Target, an AcrR family DNA-binding transcriptional regulator: MGRTPDPNRKPELLGRIMEHVATEPLSRMTFRSLASALGVSTYSFVYHFGSRQEMIDAILEEGVRQQTESLVGVDVTAFDRDQFRDWYKEAFRHSLRENNRTGLRLQFEAGALEPIDPDIGKRVTTSFTQWRDTVKSWLKKQGIETRRAGVLATWLVDSAAGLHFGYLMIGDRTGTVQAFDLFLDAFLREAFDA

Starting nanobody, numbered sequentially along the chain: EVQLVESGGRLVRTGGSLRLSCAASGFTSSPSAYGWFRQAPGKEREVVAAILTRDGTTTHASFVKGRFTISRDNAKNTVYLQMNSLKPEDTAVYYCAAQEYLSLLAGPFFFYWGQGTQVTVSS

Here is the predicted structure of the unmutated complex.
Amino acid sequence: MGRTPDPNRKPELLGRIMEHVATEPLSRMTFRSLASALGVSTYSFVYHFGSRQEMIDAILEEGVRQQTESLVGVDVTAFDRDQFRDWYKEAFRHSLRENNRTGLRLQFEAGALEPIDPDIGKRVTTSFTQWRDTVKSWLKKQGIETRRAGVLATWLVDSAAGLHFGYLMIGDRTGTVQAFDLFLDAFLREAFDA
Amino acid sequence: EVQLVESGGRLVRTGGSLRLSCAASGFTSSPSAYGWFRQAPGKEREVVAAILTRDGTTTHASFVKGRFTISRDNAKNTVYLQMNSLKPEDTAVYYCAAQEYLSLLAGPFFFYWGQGTQVTVSS
Repeated sequence: MGRTPDPNRKPELLGRIMEHVATEPLSRMTFRSLASALGVSTYSFVYHFGSRQEMIDAILEEGVRQQTESLVGVDVTAFDRDQFRDWYKEAFRHSLRENNRTGLRLQFEAGALEPIDPDIGKRVTTSFTQWRDTVKSWLKKQGIETRRAGVLATWLVDSAAGLHFGYLMIGDRTGTVQAFDLFLDAFLREAFDA
Repeated sequence: EVQLVESGGRLVRTGGSLRLSCAASGFTSSPSAYGWFRQAPGKEREVVAAILTRDGTTTHASFVKGRFTISRDNAKNTVYLQMNSLKPEDTAVYYCAAQEYLSLLAGPFFFYWGQGTQVTVSS
């Protein structure tokens, strides 16, 4: 029986990986490249993470986990129009914190790669779809017809992602927040006052 | 089909203890988070506790701090809420919730919900 692994080794490695990926694109991350960058054996990575897909999943999940630790879970479908507006404005501002930019970039990279790289999986596509479905459910609870609720949910979710992408590229927090506030108010007028 | 089934809700006296269980099935992969929520009559559903499945990190609402504990049994795909020092204001329907993957936009949202189990705390 070999030596028992240190139970803190995987979290320690993941933390060092997260520091490293702040400056490296997801498409270049392999067991060999990361092992070399961190000065550890490729065997150590296989032992702790398994496959490349499992390692990429861990990286993506850790980036989002940091965001999750700063928020308490909510039932968005229980909100009225004003609660939804106020919550989303705050959530959007929170998502533009500097320490979220690496996680945000990795989400966009993974989302772009998932259709063409079987080793990346479907994690980002799935989460994006689930958020659309949640908004659709909320709109239906507000009395909006199913097909229209689907169109509105797509408009809201995909447009907010576009503003995140603009922020990721340009870094204009103030302008992006102002654009989101304008967009969200226009969305709510279209959904409820039209 | 994804299912979350709560059990263990019942009538207990003030100061008593109760353990709720939530059995999860039908997920393609393990959810990223589980949560317990509660809803008293005439009030909004509110979070009681949440647990991240990757590292077991837990959060608890301030109104239950020190009294309630969320935990998980990985082998059984079951989530628990241990409730101690129960008060009449803890009377509510308790819901188990799960999130498969986290969103880019707004942090954790719970997408799957159980049917609820009634907890009643008598004076």

All structures and binding outcomes described here are computational predictions, and none comes from an experiment.

## Serine 103 to glutamate

Changing serine 103 to glutamate, in the binder's CDR3 loop, weakens the modelled interaction. Ser103 only grazes target Val64 and Ser127, and the variant cannot be placed reliably on the target. A longer, charged side chain may be hard to accommodate here. The starting design remains the parent sequence.

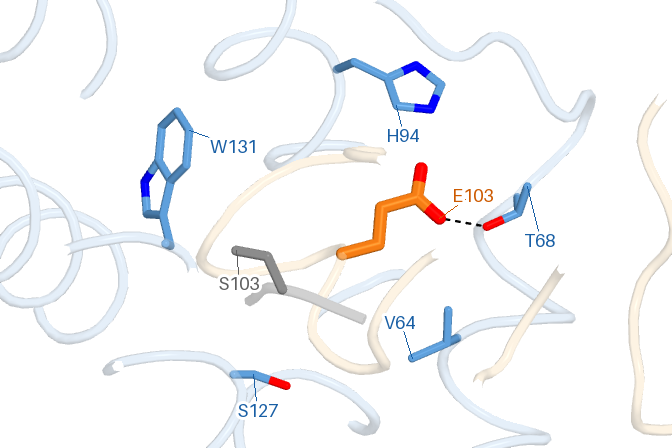
Serine 103 to glutamate, with the old side chain in gray, the new one in orange, and target residues including Val64, Ser127 and Trp131 in blue. These views use one predicted model apiece and draw its polar contacts as dashes; a bond that most other predictions lack is treated as absent in the text.

## Phenylalanine 110 to valine

The CDR3 change of phenylalanine 110 to valine gives a poorer predicted binder and is dropped. Phe110 rests against Gly73 in a target loop, whereas the variant's binding position is uncertain. Glycine leaves the backbone exposed, and a flat ring plausibly covers that surface better than a short, branched side chain.

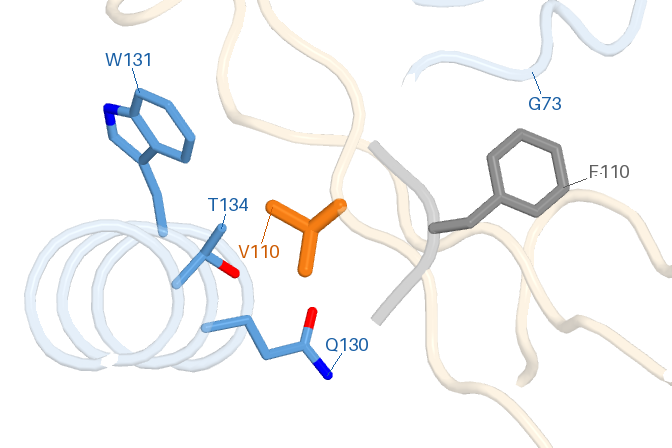
Phenylalanine 110 to valine, with target Gly73, Gln130, Trp131 and Thr134.

## Serine 103 to glycine

With serine 103 changed to glycine, the nanobody is less likely to bind, by the model. No dependable arrangement of the complex emerges, and serine's light contacts with target Val64 and Ser127 hardly explain why. Since both a larger and a smaller residue fare worse, the compact hydroxyl side chain may itself matter. Ser103 stays.

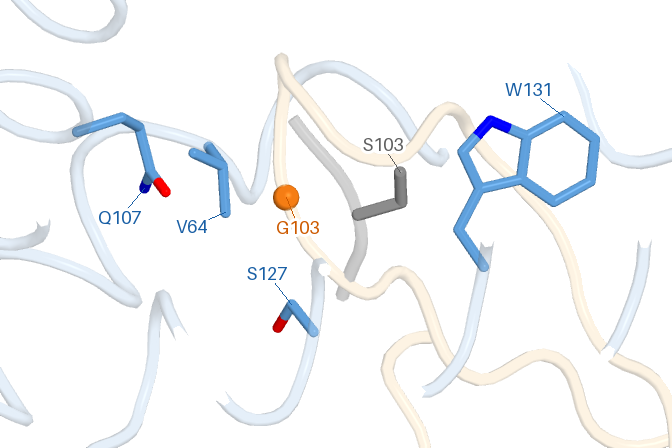
Serine 103 to glycine, with target Val64, Gln107, Ser127 and Trp131.

## Leucine 104 to proline

Changing the binder's leucine 104 to proline is predicted to destabilize the complex. This CDR3 leucine lies against target Gln107, while the variant has no well-defined placement. Proline shortens the nonpolar reach, removes a backbone NH and restricts the loop's shape, any of which could contribute. Leucine is retained.

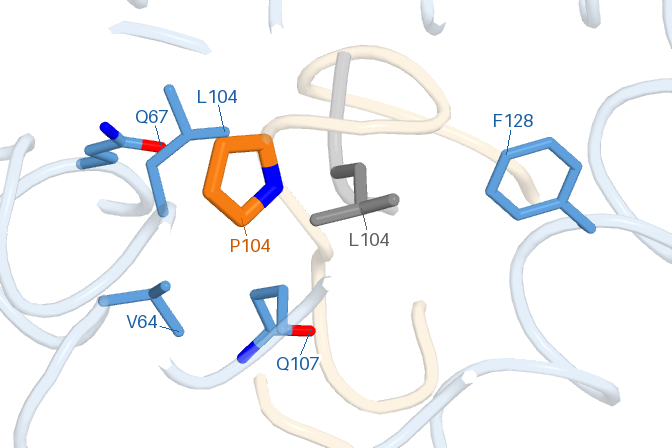
Binder leucine 104 to proline, with target Val64, Gln67, Leu104, Gln107 and Phe128.

## Tyrosine 101 to aspartate

The modelled interaction gets weaker on changing tyrosine 101 to aspartate in CDR3, so the parent sequence stands. Tyr101 leans on target Arg123 and Thr126. Aspartate could in principle pair with the arginine, but the model offers no trustworthy geometry for the variant. Loss of the broad aromatic surface is a likely cost.

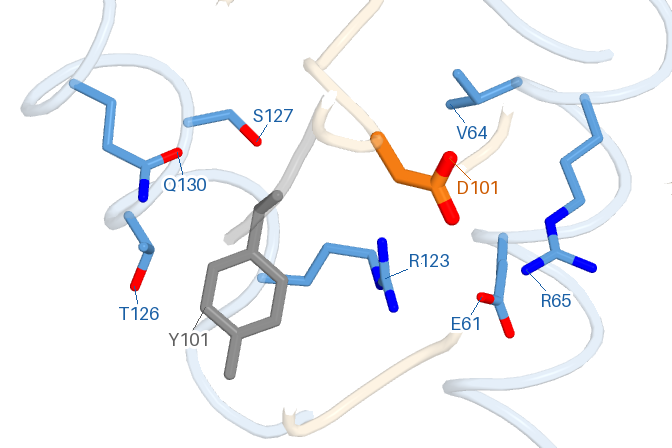
Tyrosine 101 to aspartate, with target residues including Arg123, Thr126 and Ser127.

## Tyrosine 101 to asparagine

Changing tyrosine 101 to asparagine also yields a poorer predicted binder and is not kept. Where tyrosine meets target Arg123 and Thr126, asparagine's contacts cannot be assigned with confidence. Asparagine is neutral and about the size of aspartate, which suggests that negative charge alone does not explain the previous result.

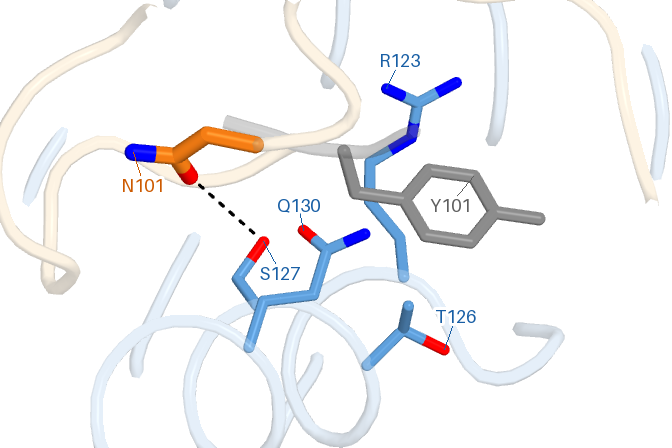
Tyrosine 101 to asparagine, with target Arg123, Thr126, Ser127 and Gln130.

## Tyrosine 101 to glutamate

By the model, changing tyrosine 101 to glutamate makes binding less likely. Glutamate reaches farther than aspartate, yet the complex is again unresolved. Together, these replacements suggest that target Arg123 and Thr126 are better served by a ring to lie against than by a smaller polar or acidic partner. Tyr101 stays.

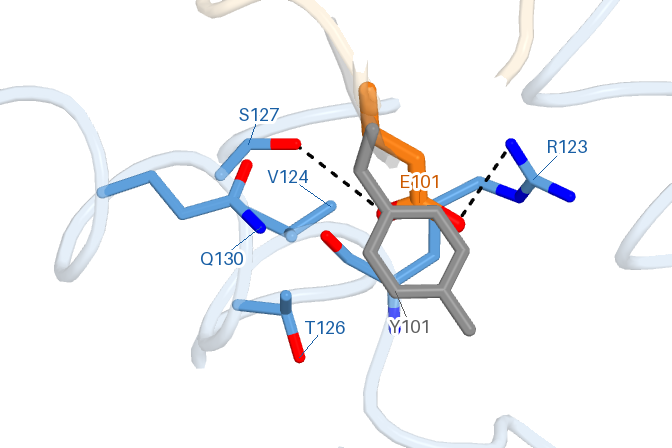
Tyrosine 101 to glutamate, with target residues including Arg123, Val124 and Thr126.

## Arginine 54 to glutamate

In CDR2, changing arginine 54 to glutamate is predicted to destabilize the complex and is set aside. Arg54 touches target Ala58 and forms a salt bridge with target Glu61. The variant's position is unreliable, but reversing the charge would be expected to turn that attraction into repulsion.

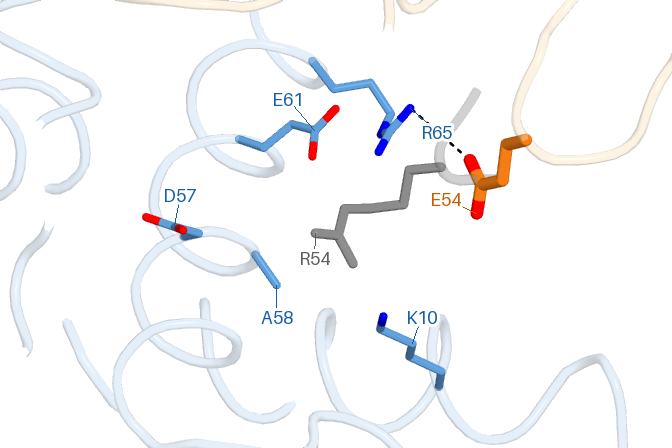
Arginine 54 to glutamate, with target residues including Ala58, Glu61 and Arg65.

## Leucine 105 to lysine

A poorer predicted binder results from changing leucine 105 to lysine in CDR3. Leu105 sits against target His164, and the model finds no convincing fit for the variant. Lysine's charged tip is costly to remove from water, so this site may prefer a nonpolar side chain. The parent sequence is unchanged.

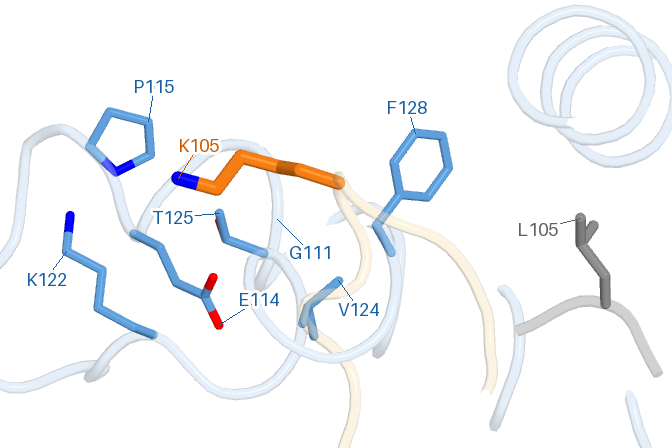
Leucine 105 to lysine, with the variant overlaid on the parent sequence's pose and target residues including Glu114, Val124 and Phe128.

## Leucine 105 to isoleucine

Changing leucine 105 to isoleucine leaves the modelled interaction about as strong as before. Ile105 keeps the contact with target His164 and adds Gln107, Phe108 and Phe128 as the nanobody shifts. Binder Pro108 moves from target Leu71 to Tyr88 and Ala91, and binder Ala50 picks up Leu71, but binder Asp55 loses its salt bridge to target Arg65. The gains and losses appear to cancel, and Leu105 is kept.

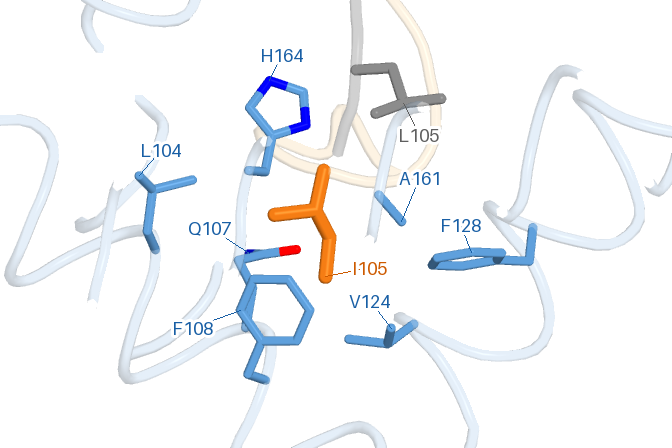
Leucine 105 to isoleucine, with target residues including Gln107, Phe108, Phe128 and His164.

## Leucine 52 to isoleucine

In CDR2, changing leucine 52 to isoleucine gives a better predicted binder. Leu52 contacts target Arg65 and Thr68, whereas Ile52 makes no persistent target contact in this variant, so the contacts do not explain the gain. Isoleucine branches closer to the backbone and might help set the loop's shape. This variant becomes the parent sequence.

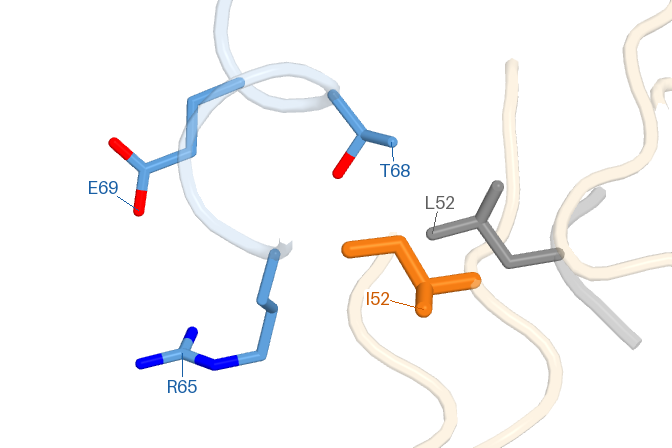
Leucine 52 to isoleucine, with target Arg65, Thr68 and Glu69.

## Phenylalanine 111 to arginine

Predicted stability is essentially unchanged by the CDR3 change of phenylalanine 111 to arginine. Phe111 lies against target Gln130 and Trp131, while arginine retains only Gln130. Binder Phe109 also trades target Val76 and Trp87 for Gln130. Arginine's long side chain may replace enough of the ring's surface to break even, but the change is not carried forward.

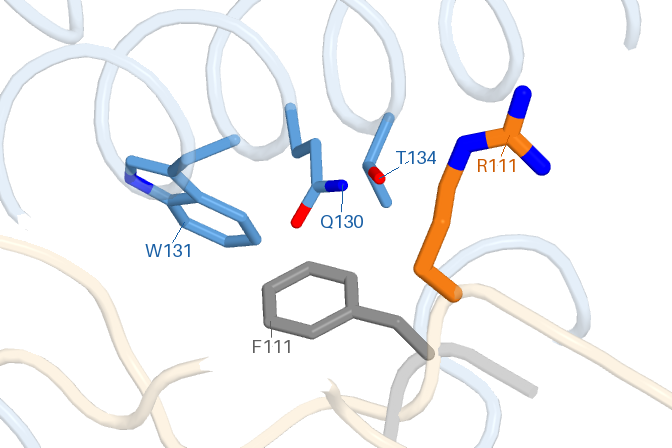
Phenylalanine 111 to arginine, with target Gln130, Trp131 and Thr134.

## Serine 32 to glycine

Changing serine 32 to glycine in CDR1 makes the modelled interaction weaker. Serine's hydrogen bond to target Glu61 disappears, and glycine forms no lasting contact in its place. Binder Trp113 gains target Val74, but binder Asp55, Leu102 and Phe109 lose target Arg65, Thr68 and Val76, respectively. The hydrogen bond may therefore help align the wider interface. Ser32 is retained.

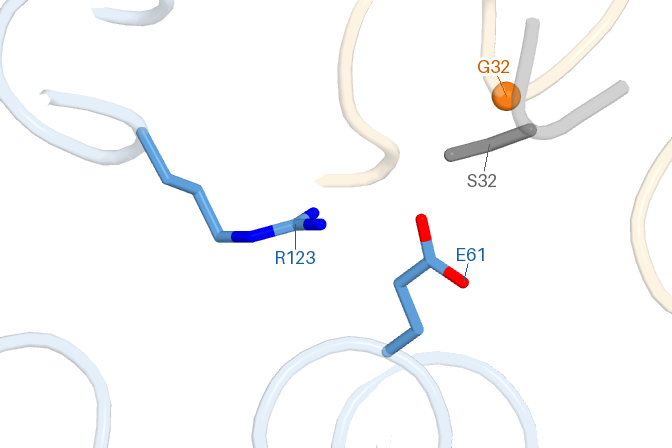
Serine 32 to glycine, with target Glu61 and Arg123.

## Phenylalanine 111 to tyrosine

Changing phenylalanine 111 to tyrosine is predicted to stabilize the complex greatly. The ring stays against target Gln130, gives up Trp131, and now touches and hydrogen-bonds to Asp133. Binder Gln99 gains a hydrogen bond to target Gln130, and binder Phe109 moves from target Val76 and Trp87 to Gln130.

The same Phe109 movement accompanies arginine at position 111 without benefit, so the new hydrogen bonds are the likelier explanation. Tyrosine preserves the aromatic surface while adding a hydroxyl well suited to a carboxylate partner. The parent sequence now carries Ile52 and Tyr111.

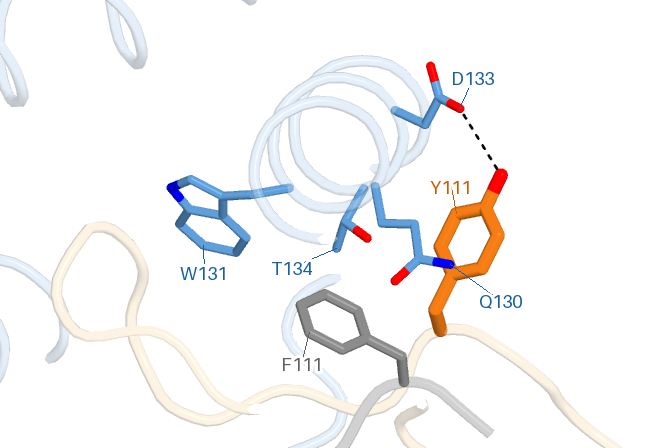
Phenylalanine 111 to tyrosine, with target Gln130, Trp131, Asp133 and Thr134.

## Tyrosine 111 to aspartate

After changing tyrosine 111 to aspartate, the nanobody is far less likely to bind, by the model. Aspartate loses the hydrogen bond to target Asp133 and only brushes Gln130, while binder Gln99 and Tyr112 lose their hydrogen bonds to that glutamine. New contacts from binder Ala33 to target Val72, and from binder Pro108 to target Val74 and Trp87, do not compensate. Aspartate is probably too short, and Asp133 may repel it. Tyr111 stays.

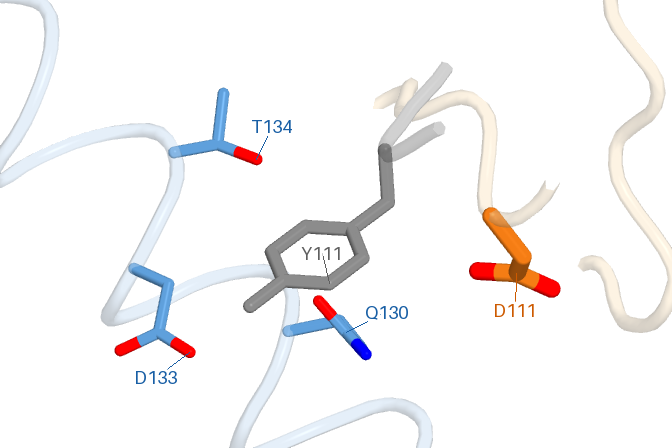
Tyrosine 111 to aspartate, with target Gln130, Asp133 and Thr134.

## Proline 108 to threonine

The CDR3 change of proline 108 to threonine produces a comparable predicted binder. Proline makes glancing contact with target Gln67, Val72, Val74 and Trp87, and threonine sits just as loosely by Thr68, Leu71, Gly73 and Trp87. Neither seems to anchor the loop to the target, and the parent sequence keeps proline.

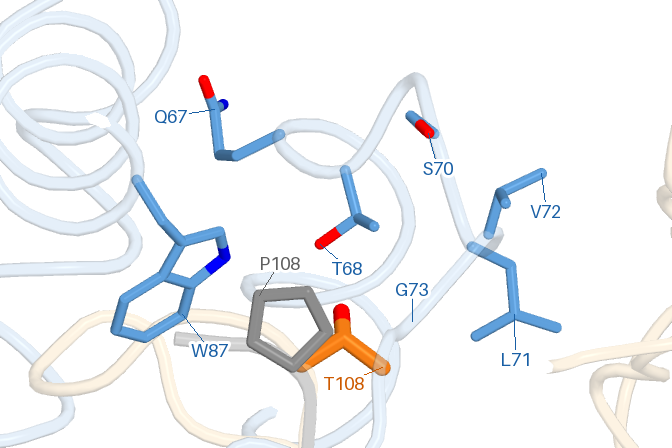
Proline 108 to threonine, with target residues including Gln67, Thr68, Leu71 and Trp87.

## Resulting design

The best design combines leucine 52 to isoleucine with phenylalanine 111 to tyrosine. It is a far better predicted binder than the starting nanobody, and its interface is modelled with confidence.

Final sequence: EVQLVESGGRLVRTGGSLRLSCAASGFTSSPSAYGWFRQAPGKEREVVAAIITRDGTTTHASFVKGRFTISRDNAKNTVYLQMNSLKPEDTAVYYCAAQEYLSLLAGPFFYYWGQGTQVTVSS

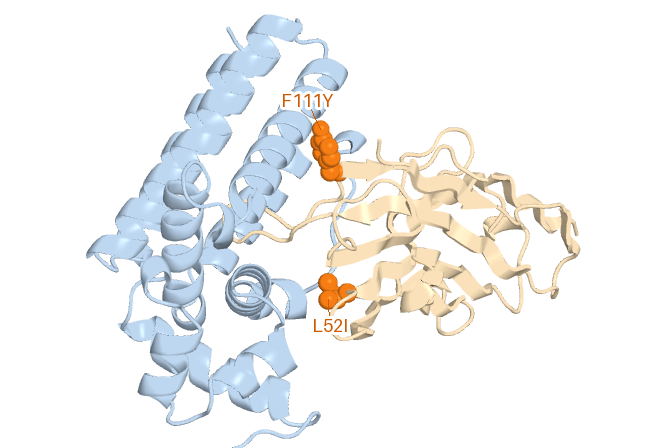
The whole final complex, with the target in pale blue, the binder in pale orange, and the changed side chains Ile52 and Tyr111 as orange spheres.

## What the predictions favor

The predictions favor an interface carried mainly by CDR3. The clearest preference is tyrosine at binder position 111, offering a ring for target Gln130 and a hydrogen-bond donor for Asp133, with binder Gln99 and Tyr112 also bonding to Gln130. Aromatic residues are preferred at binder position 101, against target Arg123 and Thr126, and at 110, over target Gly73. Binder positions 104 and 105 suit aliphatic side chains, the latter accepting leucine or isoleucine among target Phe108, Phe128 and His164. Position 103 favors serine, which in the final model hydrogen-bonds to target Gln107 and makes a backbone hydrogen bond with Gln67. Position 108 tolerates proline or threonine.

Outside CDR3, the model prefers serine at 32, isoleucine at 52, which touches target Thr68 in the final complex, and arginine at 54, beside target Glu61 and Glu62. Framework Phe37, Arg45 and Trp113 engage the target loop around Asp75, although no variant tests them.

The predictions argue against acidic residues at binder positions 54, 101, 103 and 111, lysine at 105, proline at 104, glycine at 32 or 103, and small side chains in place of the rings at 101, 110 and 111.